Reading a nanobody's interface with TsaB, swap by swap

The starting design is a nanobody that rests all three of its CDR loops on a mostly helical surface of TsaB, a tRNA threonylcarbamoyladenosine biosynthesis protein from Aquisalimonas. Structures and outcomes alike are computed, so a prediction rather than an experiment decides how each design fares.

Target sequence: MLALDAVTDACSVAVHDGDRVFCRFAVMPRQHAARMLPLIDEVLEEAGLVAADLGAVAWGHGPGAFTGVRIAAGVVQGIAWSRELPVVGVSTLAALAQGAYRRHGVRTVWSALDARMGEVYWGGYVLEEGADVMVAAVPDCVGDPAQVPVSRALADAAGIGTGWQAYRQALTERVGSPALVDGEALPDARDMLPLARHALRAGQWTTARDAAPVYLRDRVTG

Starting nanobody: DVQLVESGGGLVQAGGSLRLSCAASGFNSYIIVEYWGRQAPGKGREWVSGIIPGLNVTYYASSVKGRFTISRDNAKNTLYLQMNNLKPEDTALYYCATLAVPVDNLDGAYDYWGQGTQVTVSS

This is the structural model for those sequences.
Amino acid sequence: MLALDAVTDACSVAVHDGDRVFCRFAVMPRQHAARMLPLIDEVLEEAGLVAADLGAVAWGHGPGAFTGVRIAAGVVQGIAWSRELPVVGVSTLAALAQGAYRRHGVRTVWSALDARMGEVYWGGYVLEEGADVMVAAVPDCVGDPAQVPVSRALADAAGIGTGWQAYRQALTERVGSPALVDGEALPDARDMLPLARHALRAGQWTTARDAAPVYLRDRVTG
Amino acid sequence: DVQLVESGGGLVQAGGSLRLSCAASGFNSYIIVEYWGRQAPGKGREWVSGIIPGLNVTYYASSVKGRFTISRDNAKNTLYLQMNNLKPEDTALYYCATLAVPVDNLDGAYDYWGQGTQVTVSS
């Protein structure tokens, strides 16, 4: 399985060959178009694979920057179409939460990305026992940090992502002060692999033709 | 500015062959995906074939697989579609398209389209 993400200042790719994970992650603002394809080629070469060996493709489908999501969608569509591969779109906020579980062992996460213009991308995630994947308890949304949805199920949640750096006071007043805050965390394609494998086992995948970005802010006019 | 110009269309008998060309000019962009589409009379647009140049990946619609071959000449910045064993159902306006990011606007990802070249396959 190949996973790719370009929806924040980070650009990352990861491949699971059935045994090991090979990955690249770098913070490279505005270099996603130049770097995505070379990074995919690098991880495939390190794994001893070519694109023809892939059984599925996963991608960060948003929320995030429009240009990065569009690039990822185009690449995923092209790769998956050639082999009729299953495609799994992974929430950027879910990938943040999954990364926090991998790095810190936290079981509940308030994922927040700075959406600019005084807004935050927001979602609440809890670990599904046995599967070891983060699942949404509070759906992804966008809005005022002072008015984000809350849940008692997330009372002990870690605060993960750039939204916590940008709006820490407002979020703390809204949902409490987490014992762990990582305001520099960015989504990583390696954390999309377990989420996508879980989705595939549940029959939650699409064709290349139906791969579509999630644009939370597109509903501003309607 | 970016221009995509298709050529090589025409009238051909069933079982015949054509080679389409798409010359790209005015690109100062990172090219992500290139493809051929077609639009038959009274029908919607359909994807025919595409290429991801950076990964050496090609793909084909099931209706043309084994008959059509996509290729690229990087030196001429030209995309090709070799069409063999043509059928009346292949009659359409054929166009090339590109997903690209301009180097002077890295926040924009755009789809560029040619005007198309007519292919007509007679029975």

Residues are numbered sequentially along each chain, not by an antibody scheme. The binder's CDR1 lies against target Ala33, Ala34, Ile71 and Gly74. CDR2 covers a largely nonpolar target patch around Leu37, Ile40, Val75, Gly78 and Ile79, while framework Trp47 meets target Trp81. CDR3 reaches more polar ground, hydrogen bonding to target Thr67, and its Asp107 and Asp111 form salt bridges with target Arg30 and Arg70, respectively. Each swap is made in the working design, the best so far, and judged against it.

The first design carries Y59N in CDR2, where the tyrosine rests against target Gly78, Trp81 and Ser82. The calculation favors the swap, and it enters the working design. Asn59 hydrogen bonds to the backbone of target Gly78 and to Ser82. A compact amide probably suits these polar groups at the end of a helix better than a bulky ring does.

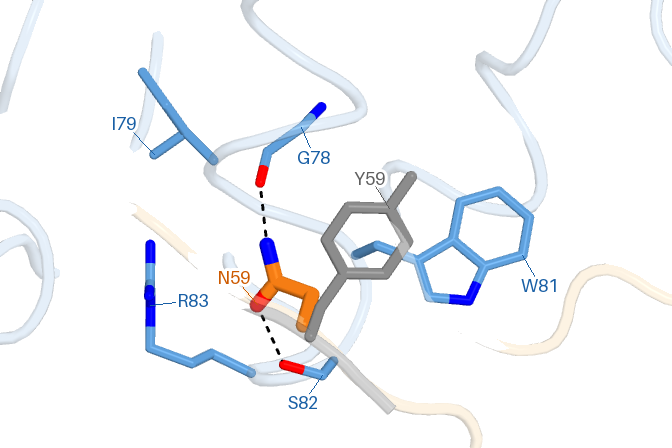
Y59N beside target Gly78, Trp81 and Ser82, with the old side chain gray, the new one orange and target residues blue. These views use one predicted model apiece and draw its polar contacts as dashes; a bond that most other predictions lack is treated as absent in the text.

Also in CDR2, L55H replaces a leucine that touches target Leu37, Ile40, Asp41 and Ile79. This design is strongly disfavored. The histidine keeps Leu37 and hydrogen bonds to Asp41 but gives up both isoleucines, and binder Ile52 loses target Val75. The new bond apparently cannot repay the lost hydrophobic contact.

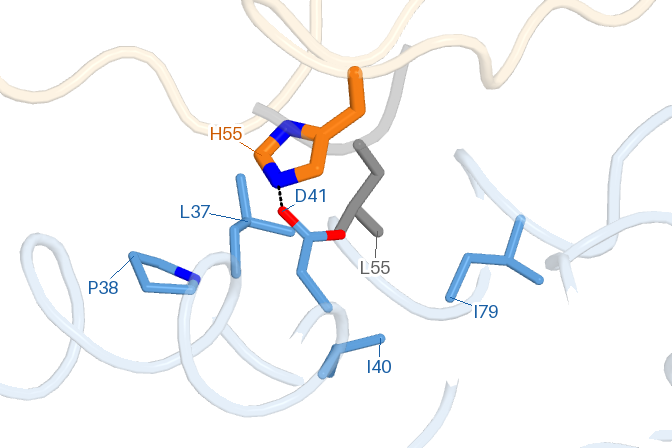
L55H with target Leu37, Ile40, Asp41 and Ile79.

In CDR1, Y30S removes a ring that lies over target Ala33 and Ala34. The calculation disfavors it. Serine reaches only Ala33, and binder Ile52 again parts from target Val75. The small polar side chain likely leaves too much of the alanine surface uncovered.

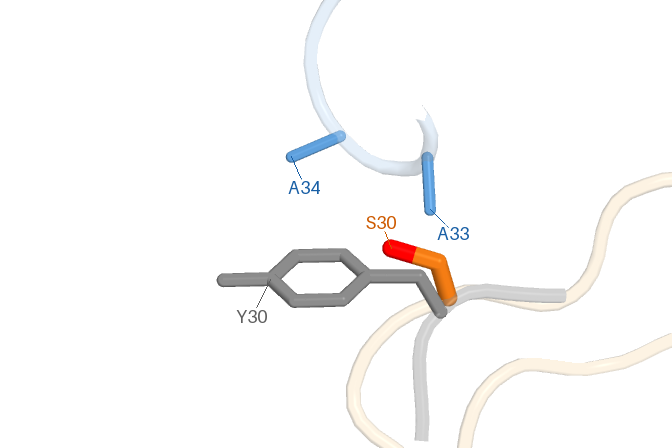
Y30S with target Ala33 and Ala34.

L99H changes a CDR3 leucine that leans on target Arg70. The swap is heavily disfavored, although several contacts appear. Histidine stays against Arg70 and hydrogen bonds to its backbone, binder Ala109 gains a backbone hydrogen bond with the same arginine, and binder Ile32 picks up target Val75 as binder Ile52 loses it. The contacts do not explain so large a penalty, though burying a polar ring may be costly.

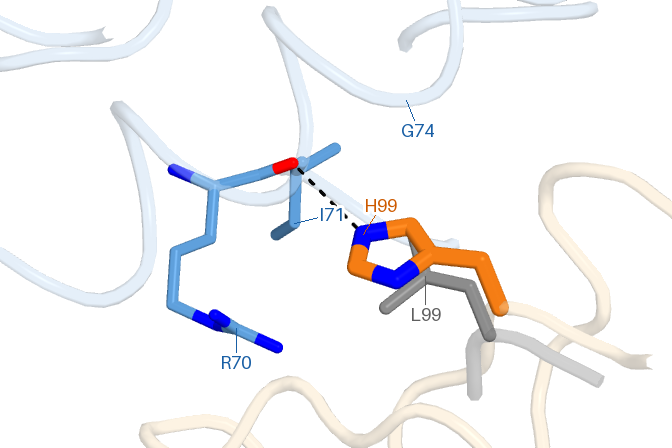
L99H near target Arg70, Ile71 and Gly74.

L55V shortens the CDR2 leucine that spans target Leu37, Ile40, Asp41 and Ile79. The result is disfavored by the calculation. Valine holds Leu37 and Ile40 but falls short of the other two. It costs less than histidine does, which suggests that nonpolar character helps here and that reach matters too.

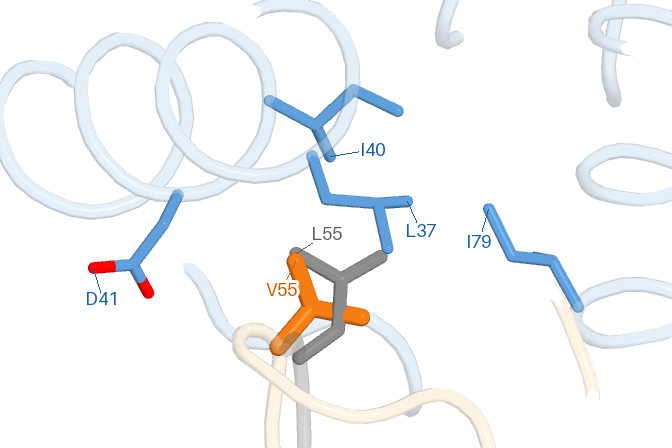
L55V among target Leu37, Ile40, Asp41 and Ile79.

Y30L puts an aliphatic side chain in place of the CDR1 tyrosine over target Ala33 and Ala34. The calculation disfavors this design. Leucine touches both alanines, so the contacts offer no clear cause. Taken with the serine result, it hints that a broad, flat ring covers this surface best.

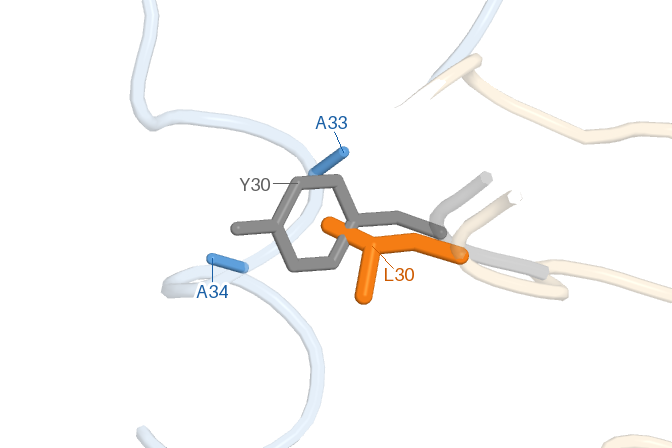
Y30L beside target Ala33 and Ala34.

G108E adds an acidic side chain to a CDR3 glycine that, in the working design, only grazes target Thr67. The calculation is about indifferent, and glycine stays. Glutamate makes similarly faint contact, so its charge probably finds nothing to engage.

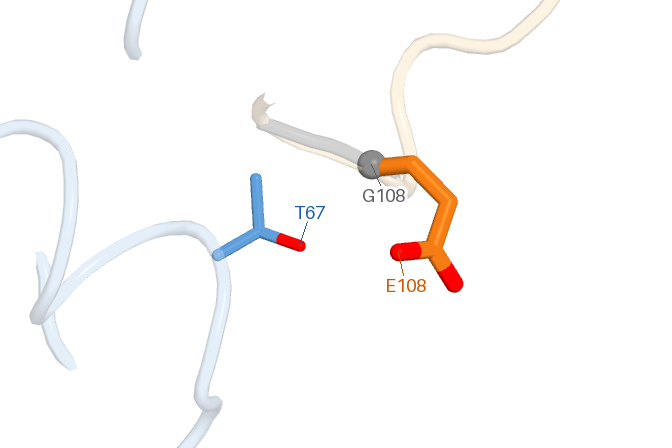
G108E near target Thr67.

With L99N, a small amide replaces the CDR3 leucine lying against target Arg70. This is strongly disfavored. The modelled complex is too uncertain for new contacts to be read. Since histidine also fares badly, the position seems to need a nonpolar side chain, perhaps to meet the arginine's hydrocarbon stem.

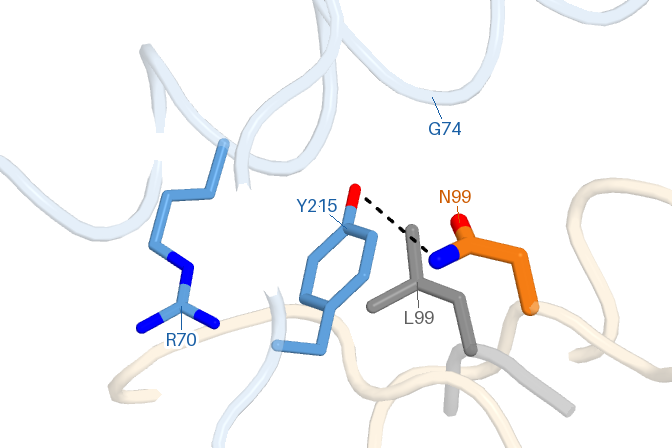
L99N with target Arg70, Gly74 and Tyr215.

G108T returns to the CDR3 glycine at the edge of target Thr67. It is neither favored nor disfavored to any clear degree, and is not kept. Binder Thr108 makes a backbone hydrogen bond with Thr67, as glycine does in the starting design. With glutamate also tolerated, the side chain here appears to matter little.

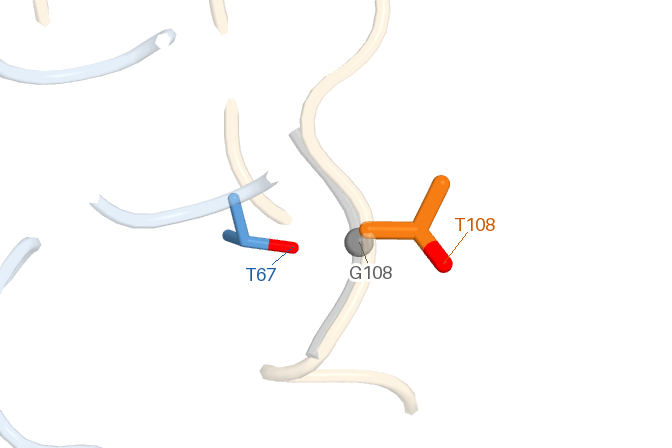
G108T beside target Thr67.

Next door, A109P replaces an alanine that contacts target Arg70. The calculation disfavors the swap. Proline touches target Arg70 and Ile71, with a backbone hydrogen bond to the arginine, but binder Val33, Ile52 and Leu99 lose target Gly74, Val75 and Arg70, respectively. The rigid ring may reshape CDR3 and shift the whole nanobody, trading wider fit for local contact.

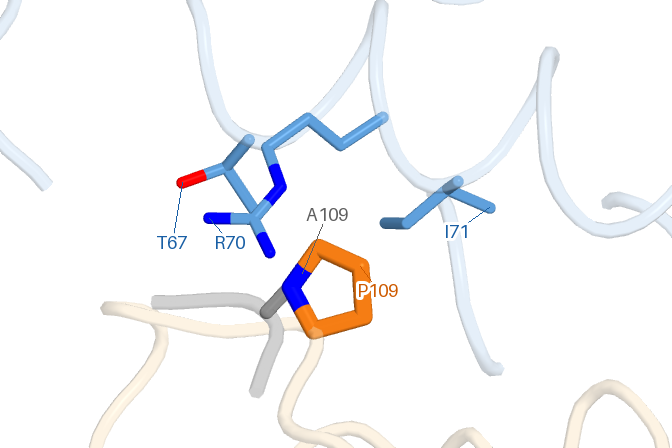
A109P with target Thr67, Arg70 and Ile71.

V33L lengthens the CDR1 valine that sits on target Gly74. This design is favored by the calculation and becomes the working design, now carrying Y59N and V33L. Leucine has the same partner, so no new contact explains the gain. A glycine leaves a shallow hollow on a helix face, and the longer side chain plausibly fills it better.

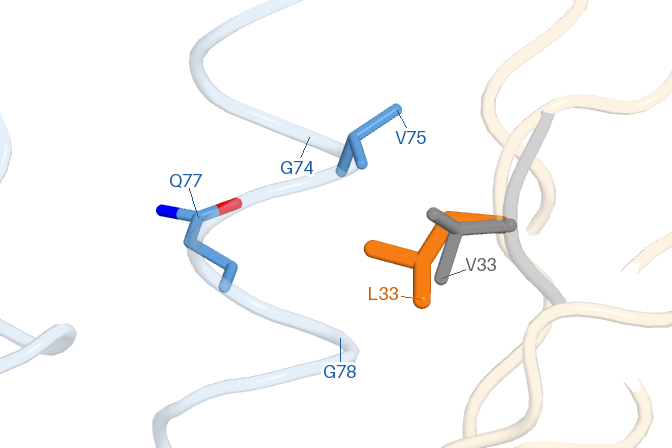
V33L facing target Gly74, Val75, Gln77 and Gly78.

N59Y restores the original CDR2 tyrosine, replacing an asparagine that now hydrogen bonds to the backbone of target Gly78 and rests against Trp81 and Ser82. The calculation strongly disfavors it. Tyrosine touches Gly78 and Ser82 without the hydrogen bond, and binder Leu33 loses target Gly74. Binder Asp107 regains a salt bridge to target Arg30 that the working design lacks, yet this does not compensate. The ring may hold the nanobody away from the helix.

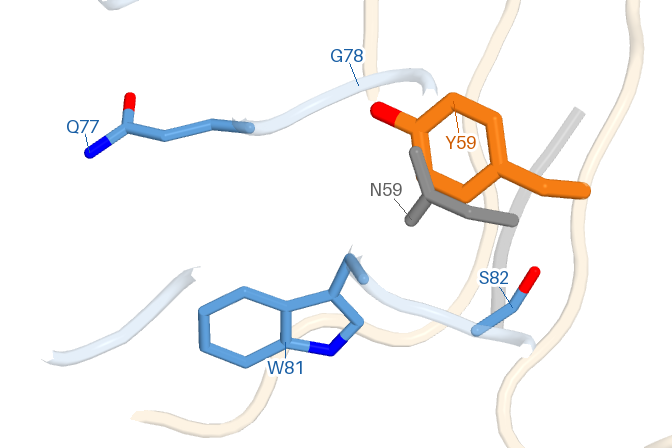
N59Y with target Gln77, Gly78, Trp81 and Ser82.

L55Y brings a large aromatic side chain to the CDR2 position that meets target Leu37, Ile40, Asp41 and Ile79. It is disfavored by a wide margin. Tyrosine retains only Leu37 and Asp41, and binder Ile52 loses target Val75, although the salt bridge from binder Asp107 to target Arg30 reappears. As with histidine, a flat ring seems unable to settle against the target's two isoleucines.

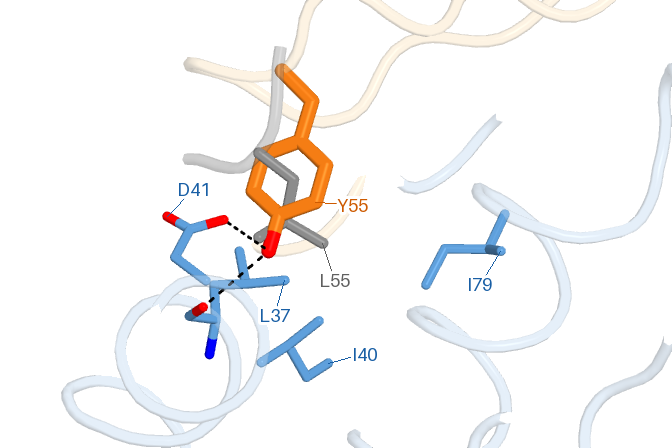
L55Y beside target Leu37, Ile40, Asp41 and Ile79.

I52L moves the branch point of a CDR2 side chain that touches target Leu37, Val75 and Gly78. The calculation sees little difference, so isoleucine remains. Leucine trades Val75 for target Ile79, and binder Val57 picks up target Ala51. One hydrophobic arrangement appears about as good as the other, so losing Val75 need not be harmful in itself.

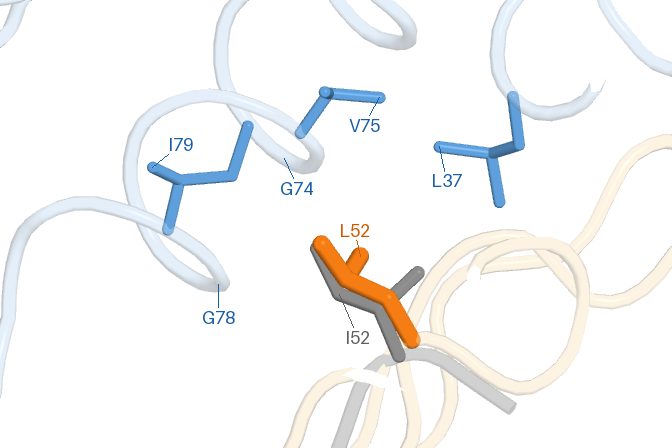
I52L among target Leu37, Val75, Gly78 and Ile79.

I52W places an indole where that same isoleucine meets target Leu37, Val75 and Gly78. The calculation heavily disfavors this design and yields no reliable placement from which to read contacts. Given that leucine is tolerated, tryptophan is probably too large for the space.

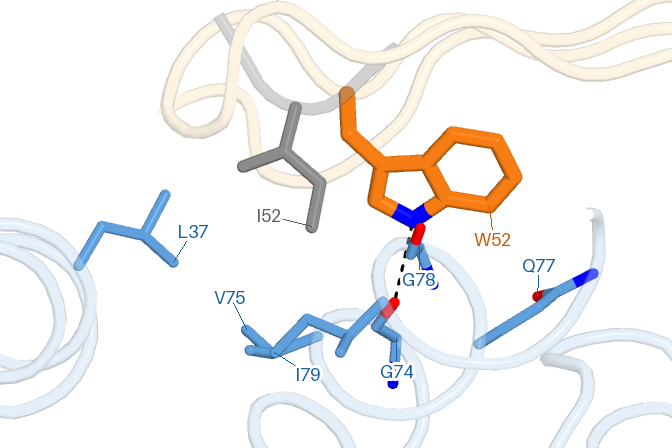
I52W with target Leu37, Gly74, Val75, Gly78 and Ile79.

The best design overall carries Y59N and V33L. The calculation favors it over the start, and its interface is predicted with moderate confidence.

Final nanobody: DVQLVESGGGLVQAGGSLRLSCAASGFNSYIILEYWGRQAPGKGREWVSGIIPGLNVTNYASSVKGRFTISRDNAKNTLYLQMNNLKPEDTALYYCATLAVPVDNLDGAYDYWGQGTQVTVSS

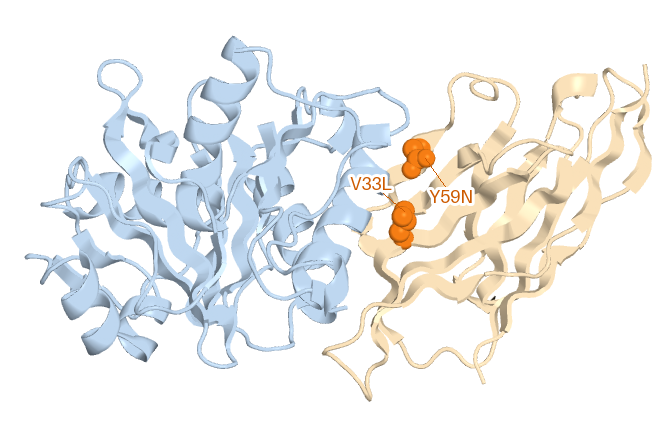
The final complex, with the target pale blue, the binder pale orange and the side chains changed by V33L and Y59N as orange spheres.

Against this surface of TsaB, the predictions favor closely sized aliphatic side chains on the binder: Leu33 over target Gly74, isoleucine or leucine at 52 against target Leu37 and Gly78, Leu55 reaching target Ile40 and Ile79, and Leu99 along target Arg70. Around these, they favor binder Tyr30 over the target's paired alanines and a compact Asn59 hydrogen bonding to the backbone of target Gly78. Binder position 108 tolerates both replacements tried. The salt bridge from binder Asp111 to target Arg70 and the contact of binder Trp47 with target Trp81 persist, though no swap tests them.

The predictions disfavor rings or a shorter side chain at binder position 55, polar residues at 99, great bulk at 52, tyrosine at 59, loss of the ring at 30 and proline at 109. In these models, an added hydrogen bond or salt bridge does not rescue a swap that disturbs the surrounding hydrophobic fit.